# Computed binding of an antibody Fv to the leucine loop of a MoaD/ThiS family protein

## The target loop and its surroundings

The most distinctive feature of this site is a leucine held out on a loop, greasy and exposed, with charged residues close by. It belongs to a MoaD/ThiS family protein from Actinomycetota, and the binder is an antibody Fv with a heavy chain (HC) and a light chain (LC).

Target sequence: MKVKLRNPDRLLEISGPRTVTALLNQLEVVSEGVLVIRDATLLTRDERLGPDDEIEIRPVLSGGSHPAGDGR

Starting design: VH: QVQLVQSGAEVKKPGSSVKVSCKASGGSFSKYLISWVRQAPGQGLEWMGGIVPAFRYINYAQKFQGRVTITADESTSTAYMELSSLRSEDTAVYYCARPARPRDVYGGLAIWGQGTMVTVSS VL: DIQMTQSPSTLSASVGDRVTITCRASQSVSKYLAWYQQKPGKAPKLLIYKASTLQSGVPSRFSGSGSGTEFTLTISSLQPDDFATYYCQQEYDLTGTFGGGTKVEIK

Residues are numbered sequentially along each chain. The leucine is target L42. In the starting design, HC V52 and HC F55 of CDR-H2 pack on it from one loop, and HC R103 and HC V105 of CDR-H3 from another. HC R103 also forms a salt bridge with target E47. HC Y106 hydrogen-bonds to target E56 and R58, while LC Y92 and LC L94 cover the strand residues R6 and R58.

Everything reported here, structures and binding effects alike, was calculated; none of it was measured. In each round, edits were made to the best design so far, called the baseline, which was replaced only when a variant was predicted to bind better.

## CDR-H2 and CDR-H3 around L42

Round 1 combined HC R56->W, HC N59->S and LC Y92->Q. Binding with these edits was predicted to hold, at about the baseline's level, so the baseline stayed as it was. HC R56 had packed on target A68; W56 packed instead on S65, H66 and P67. LC Y92 had hydrogen-bonded to and packed on target R6, with a backbone hydrogen bond to R58, whereas Q92 only grazed both arginines. HC position 59 had no steady contact either way. The broad aromatic surface of W56 may have offset what was lost at LC 92.

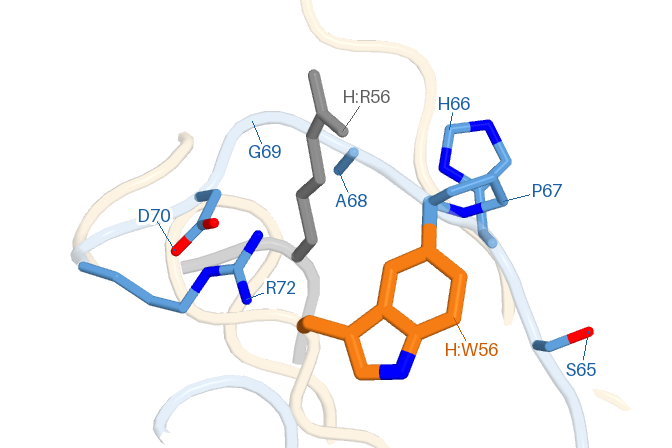
Close-up of HC R56->W with target residues S65, H66, P67 and A68; the old side chain is gray, the new one orange and the target blue. In every panel, a dashed line is a polar contact in that particular model; only those that persist from model to model count as bonds in the text.

Round 2 scored the HC V52->T/Y57->R/Y106->F variant; predicted verdict: strongly detrimental. The baseline was kept. HC V52 had packed on target L42, HC Y57 on L35, and HC Y106 on I37 and A40 while hydrogen-bonding to E56 and R58. The variant's placement on the target was too uncertain to read new contacts from. One plausible factor is that phenylalanine lacks the hydroxyl that let Y106 hydrogen-bond, but the three edits cannot be separated.

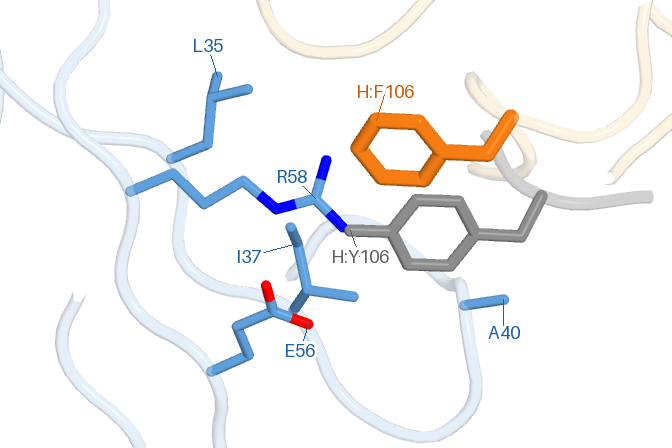
Close-up of HC Y106->F with target residues L35, I37, A40, E56 and R58.

Round 3 changed two neighbors in CDR-H3. The interface with the target after HC R103->T/D104->N was predicted to be less stable, and the edits were dropped. R103 had combined a salt bridge to target E47, a side-chain hydrogen bond to the backbone of L42, packing on T41 and L42, and backbone pairing with L42. T103 kept only the backbone pairing and the packing on L42. Position 104 grazed target A40 before and after. Threonine carries no charge to pair with E47, which probably contributed.

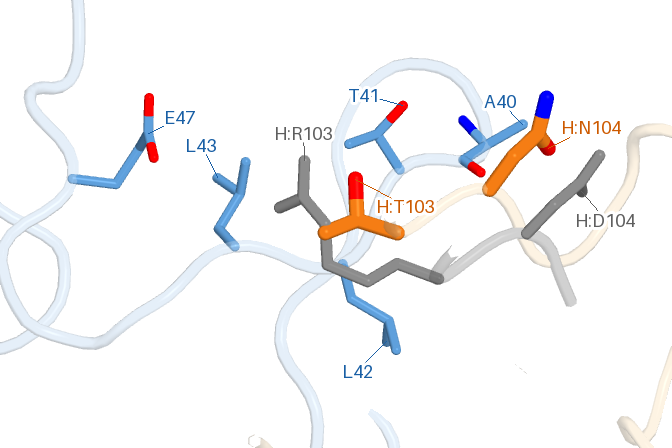
Close-up of HC R103->T and HC D104->N with target residues A40, T41, L42, L43 and E47.

Round 4 returned to CDR-H2. Mutant: HC F55->Y/I58->T; predicted classification: affinity-reducing. The baseline stood. F55 had packed on target L35, L42, L43 and T44; Y55 kept the three leucines but lost T44. I58 had only brushed S62, and T58 lost even that. These are small changes, and they explain the result only weakly. The added hydroxyl may suit a leucine-rich patch less well than a plain phenyl ring.

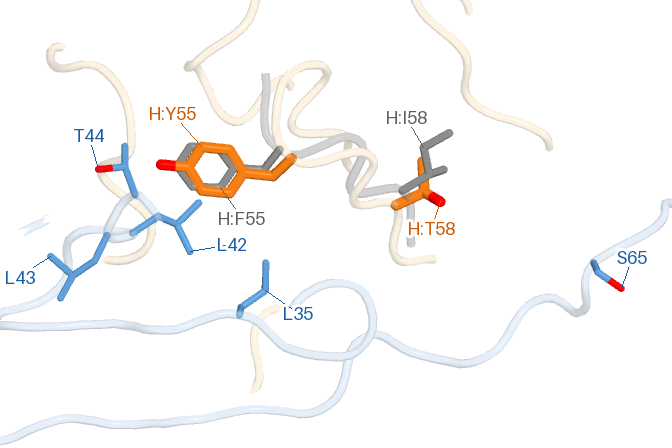
Close-up of HC F55->Y and HC I58->T with target residues L35, L42, L43, T44 and S65.

## The A40 contact and the light-chain arginines

The HC D104->M/V105->I/LC Y92->F variant of round 5 was scored against the baseline. Its predicted binding was judged better, and all three edits were carried forward into a new baseline. I105 kept V105's packing on target I37 and L42 and its backbone pairing with A40, and added packing on A40. M104 still just grazed A40. F92 lost the hydrogen bond to R6 but kept its packing there and its backbone hydrogen bond to R58. The pose also shifted. The larger isoleucine may have covered more nonpolar surface, though no edit was tested alone.

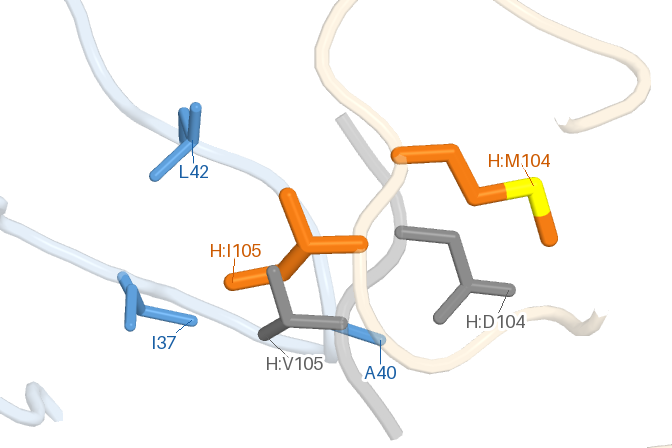
Close-up of HC V105->I and HC D104->M with target residues I37, A40 and L42.

Binding with LC F92->K/D93->N in round 6 was predicted to worsen, and the baseline was unchanged. F92 had packed on target R6 and made a backbone hydrogen bond to R58; K92 instead placed a positive charge near the positive R6. N93 gained a hydrogen bond to R58 and packing on it, where D93 had only grazed it. Repulsion between K92 and R6 is a likely contributor, although the pose moved as well.

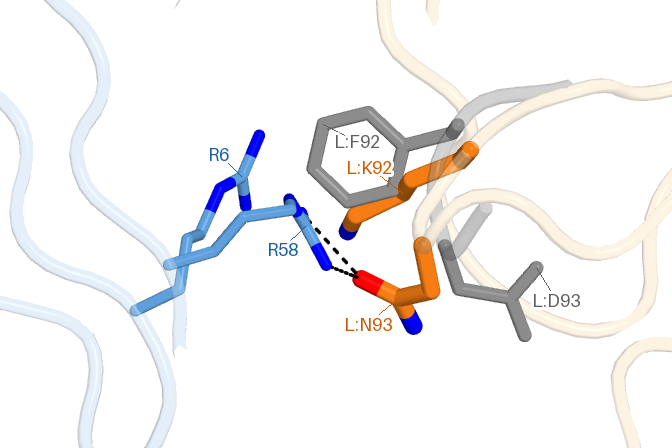
Close-up of LC F92->K and LC D93->N with target residues R6 and R58, the old binder laid onto the new pose.

Round 7 scored the HC R103->Y/LC T95->Y variant; predicted verdict: inconsequential. The baseline remained. Y103 kept the backbone pairing with target L42 and packing on it, but lost R103's salt bridge to E47, its side-chain hydrogen bond to the L42 backbone and its packing on T41. LC Y95 gained a hydrogen bond to the backbone of G63, where T95 had made no steady contact. In the shifted pose LC Y32 packed on A40, while HC F55 left L35. The new light-chain contacts may have balanced the losses at HC 103.

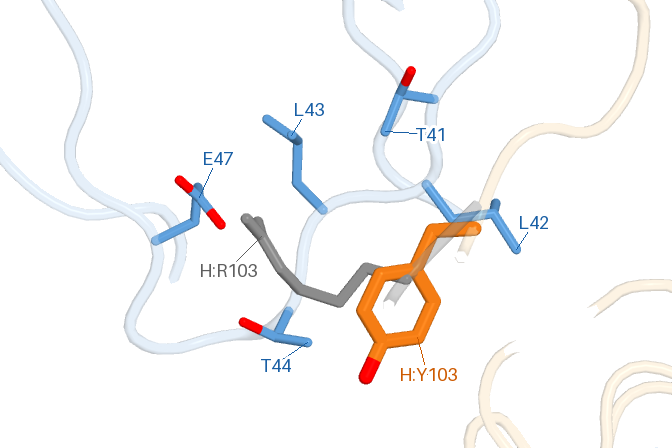
Close-up of HC R103->Y with target residues T41, L42, L43, T44 and E47.

## CDR-H2 position 55 and CDR-H3 position 106

Round 8 paired edits in both heavy-chain loops. The interface with the target after HC F55->W/Y106->R was predicted to be more stable, and both edits joined the baseline. F55 had packed on target L35, L42 and L43. W55 kept these, added T44, H66 and P67, hydrogen-bonded to the backbone of L43, and paired through its own backbone with G64 and S65. Y106 had packed on I37 and A40 and hydrogen-bonded to E56 and R58. R106 formed a salt bridge with E56, hydrogen-bonded to the backbone of D39, and packed on and backbone-paired with A40, despite lying near the like-charged R58.

The pose shifted too: LC K31 formed a salt bridge with D39, LC Y32 hydrogen-bonded to D39 and packed on it, and HC R103 stopped packing on L42. Tryptophan's larger aromatic surface is one likely contributor, but the pair was not tested separately.

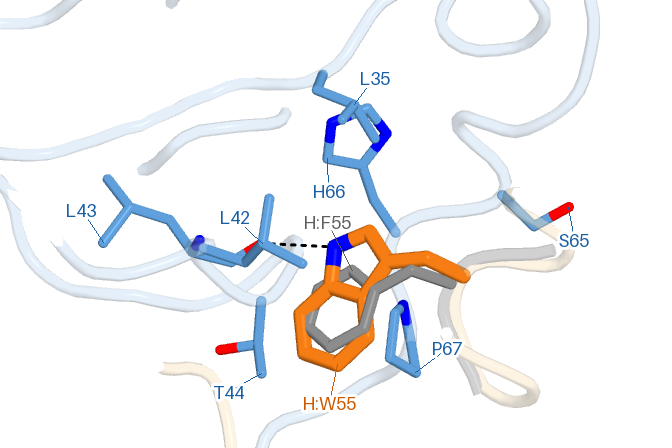
Close-up of HC F55->W with target residues L35, L42, L43, T44, S65, H66 and P67, the old binder laid onto the new pose.

Round 9 tested CDR-H3. Mutant: HC R103->V/I105->T; predicted classification: strongly affinity-reducing. The baseline did not change. V103 packed on target T41 and L42 and kept the backbone pairing with L42, but lost R103's salt bridge to E47 and its side-chain hydrogen bond to the L42 backbone. T105 kept I105's backbone pairing with A40 and its packing on L42. Elsewhere, HC R106 lost its backbone pairing with A40. The uncharged valine's inability to pair with E47 may account for part of the drop.

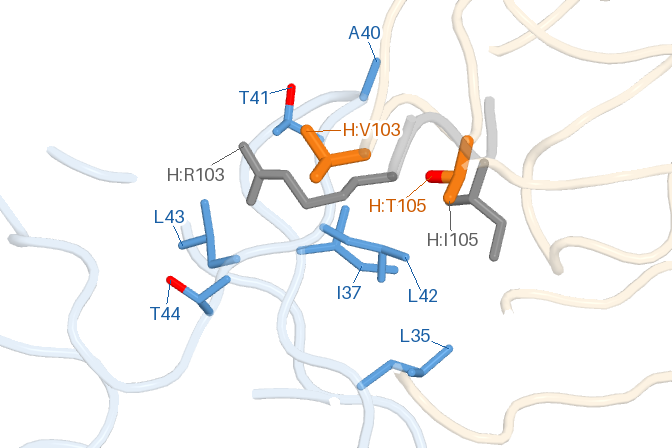
Close-up of HC R103->V and HC I105->T with target residues L35, I37, A40, T41, L42, L43 and T44.

The HC A54->G/R106->F/LC F92->Y variant of round 10 was scored against the baseline. Its predicted binding was judged far worse, and the baseline was retained. G54 lost A54's packing on target P67. F106 packed on I37 and A40 but gave up the salt bridge to E56 and the hydrogen bonds to D39 and A40. LC Y92 kept the contacts of F92. In the shifted pose, LC K31 and LC Y32 lost D39, though HC R103 regained packing on L42. An uncharged ring cannot replace arginine's pairing with E56, which probably mattered.

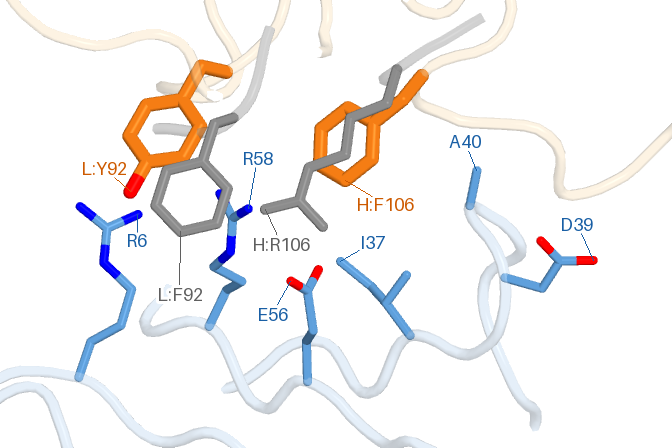
Close-up of HC R106->F and LC F92->Y with target residues R6, I37, D39, A40, E56 and R58.

## CDR-H3 from 103 to 107

Binding with HC I58->E/R103->K/M104->P in round 11 was predicted to worsen sharply, so the baseline carried on. I58 had brushed target S62 and M104 had brushed A40, while R103 held E47 and L42. No trustworthy pose emerged for the variant, and the contacts cannot say which edit did the harm. K103 keeps the positive charge, so loss of charge at that position is not the explanation.

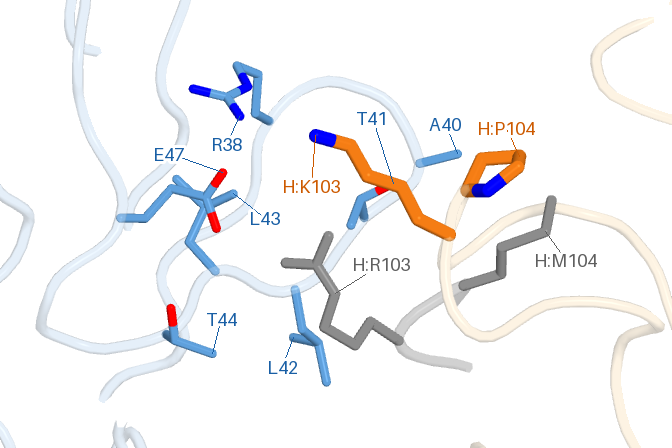
Close-up of HC R103->K and HC M104->P with target residues A40, T41, L42, L43 and E47, the variant laid onto the earlier design's pose.

Round 12 scored the HC R56->G/I105->N/LC F92->L variant; predicted verdict: strongly detrimental. The baseline held its place. R56 had paired through its backbone with target G63 and packed on S65; I105 had paired with the backbone of A40 and packed on L42; LC F92 had packed on R6 with a backbone hydrogen bond to R58. The variant's pose was again unreliable. Polar asparagine is a poor match for the nonpolar L42, a possible factor among the three.

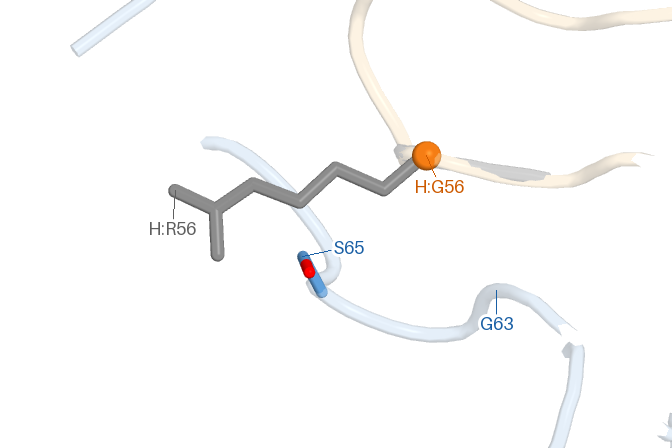
Close-up of HC R56->G with target residues G63 and S65, the variant laid onto the earlier design's pose.

Round 13 edited the end of CDR-H3 and its light-chain neighbor. The interface with the target after HC R106->G/G107->P/LC Y32->W was predicted to be far less stable, and none of the edits was kept. R106 had bridged to target E56 and bonded to D39 and A40, LC Y32 had hydrogen-bonded to and packed on D39, and G107 had grazed A40. The new contacts could not be modelled with confidence. Glycine has no side chain with which to pair with E56, a likely part of the loss.

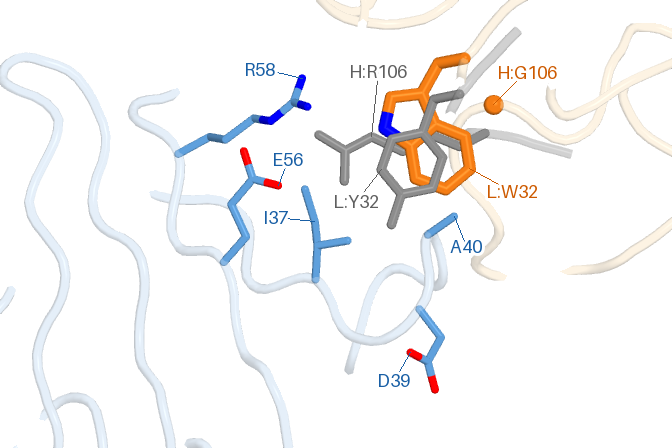
Close-up of HC R106->G and LC Y32->W with target residues I37, D39, A40, E56 and R58.

## The CDR-H2 flank at L35 and V60

Round 14 moved to the outer side of CDR-H2. Mutant: HC Y57->K/I58->L/G107->L; predicted classification: affinity-reducing. The baseline was left alone. Y57 had packed on target L35 and V60; K57 kept both, added E32, and hydrogen-bonded to the backbone of S31. L58 gained backbone pairing with L61, and L107 packed on A40. Against these gains, HC R106 lost its backbone pairing with A40 and LC Y32 its packing on D39. Those losses may have outweighed the new contacts, but the balance is unclear.

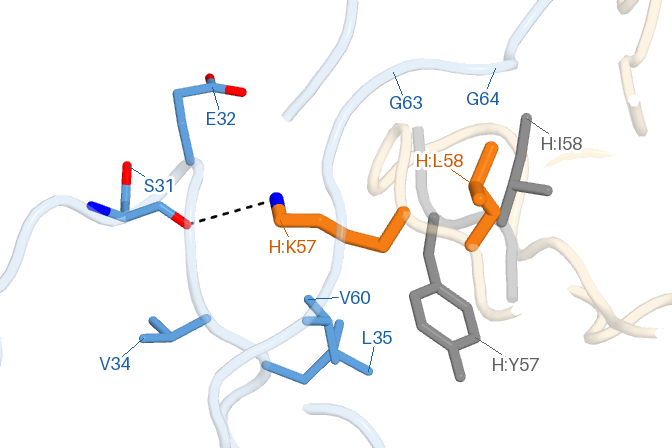
Close-up of HC Y57->K and HC I58->L with target residues S31, E32, L35, V60, G63 and G64.

The HC W55->V/Y57->A/I105->W variant of round 15 was scored against the baseline. Its predicted binding was judged far worse, and the edits were discarded. W55 had spanned target L35, L42, L43, T44, H66 and P67, Y57 had covered L35 and V60, and I105 had packed on L42. No dependable pose was found. Valine and alanine are much smaller than the aromatic residues they replaced, so lost surface coverage is a reasonable inference.

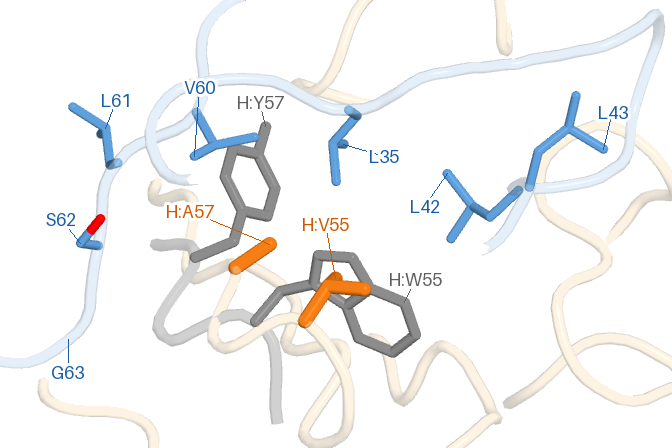
Close-up of HC W55->V and HC Y57->A with target residues L35, L42, L43, V60, L61, S62 and G63.

Binding with HC Y57->L/I58->H/R106->I in round 16 was predicted to worsen greatly, and the baseline was unaltered. L57 still packed on target L35 and V60, and H58 gained a backbone hydrogen bond to S62. I106 kept only the packing on A40, losing the salt bridge to E56 and the hydrogen bonds to D39 and A40. LC K31 and LC Y32 lost D39, while HC K31 gained a salt bridge with D70 and HC R103 packed on L42. Isoleucine cannot pair with E56, which probably weighed heavily.

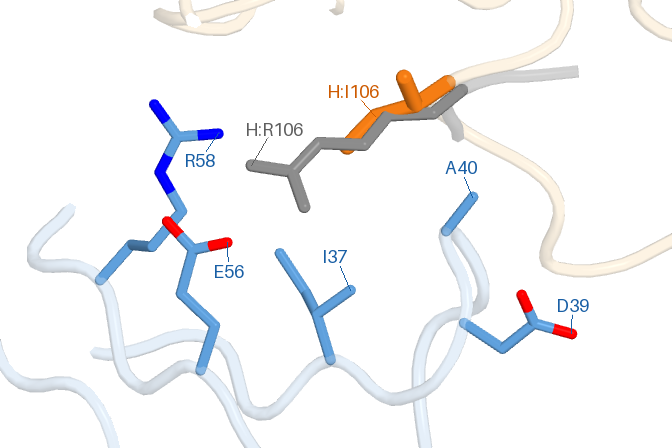
Close-up of HC R106->I with target residues I37, D39, A40, E56 and R58.

## The final design

The best design was the baseline set in round 8. It carries HC F55->W, HC D104->M, HC V105->I, HC Y106->R and LC Y92->F, and was predicted to bind far better than the starting design. Confidence in its modelled interface is moderate, and whether it really binds is unknown.

Final design: VH: QVQLVQSGAEVKKPGSSVKVSCKASGGSFSKYLISWVRQAPGQGLEWMGGIVPAWRYINYAQKFQGRVTITADESTSTAYMELSSLRSEDTAVYYCARPARPRMIRGGLAIWGQGTMVTVSS VL: DIQMTQSPSTLSASVGDRVTITCRASQSVSKYLAWYQQKPGKAPKLLIYKASTLQSGVPSRFSGSGSGTEFTLTISSLQPDDFATYYCQQEFDLTGTFGGGTKVEIK

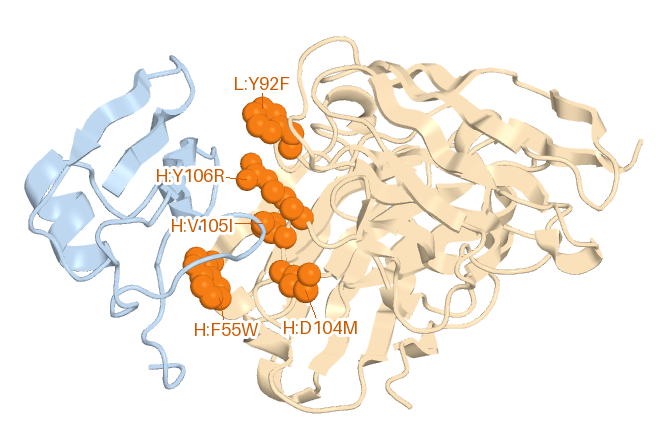
The whole final complex, with the target pale blue, the binder pale orange and the side chains that differ from the start shown as orange spheres.

## What this target wants from a binder

The predictions favor a large aromatic side chain at HC 55, where tryptophan spans the leucines, T44, H66 and P67. Tyrosine and valine there both appeared in weaker variants. At HC 105 they favor a mid-sized nonpolar residue against L42: isoleucine came with a gain, while threonine, asparagine and tryptophan came with large losses.

Charge matters around that greasy center. HC 106 favors a side chain that can engage E56; arginine did best, and phenylalanine, glycine and isoleucine all accompanied large losses. Arginine also looks well suited to HC 103, near E47, although tyrosine was tolerated there alongside a light-chain edit. LC K31, LC Y32 and LC K50 add contacts to D39 in the final model.

At LC 92, phenylalanine suits R6 and R58, and glutamine was tolerated, but a lysine facing R6 is best avoided. HC Y57 is best left alone, since every replacement tried came in a weaker variant, even when its packing survived. The same caution applies to HC I58 and HC G107. Nearly all these lessons come from edits made together, so they are leads for single-edit tests, not settled rules.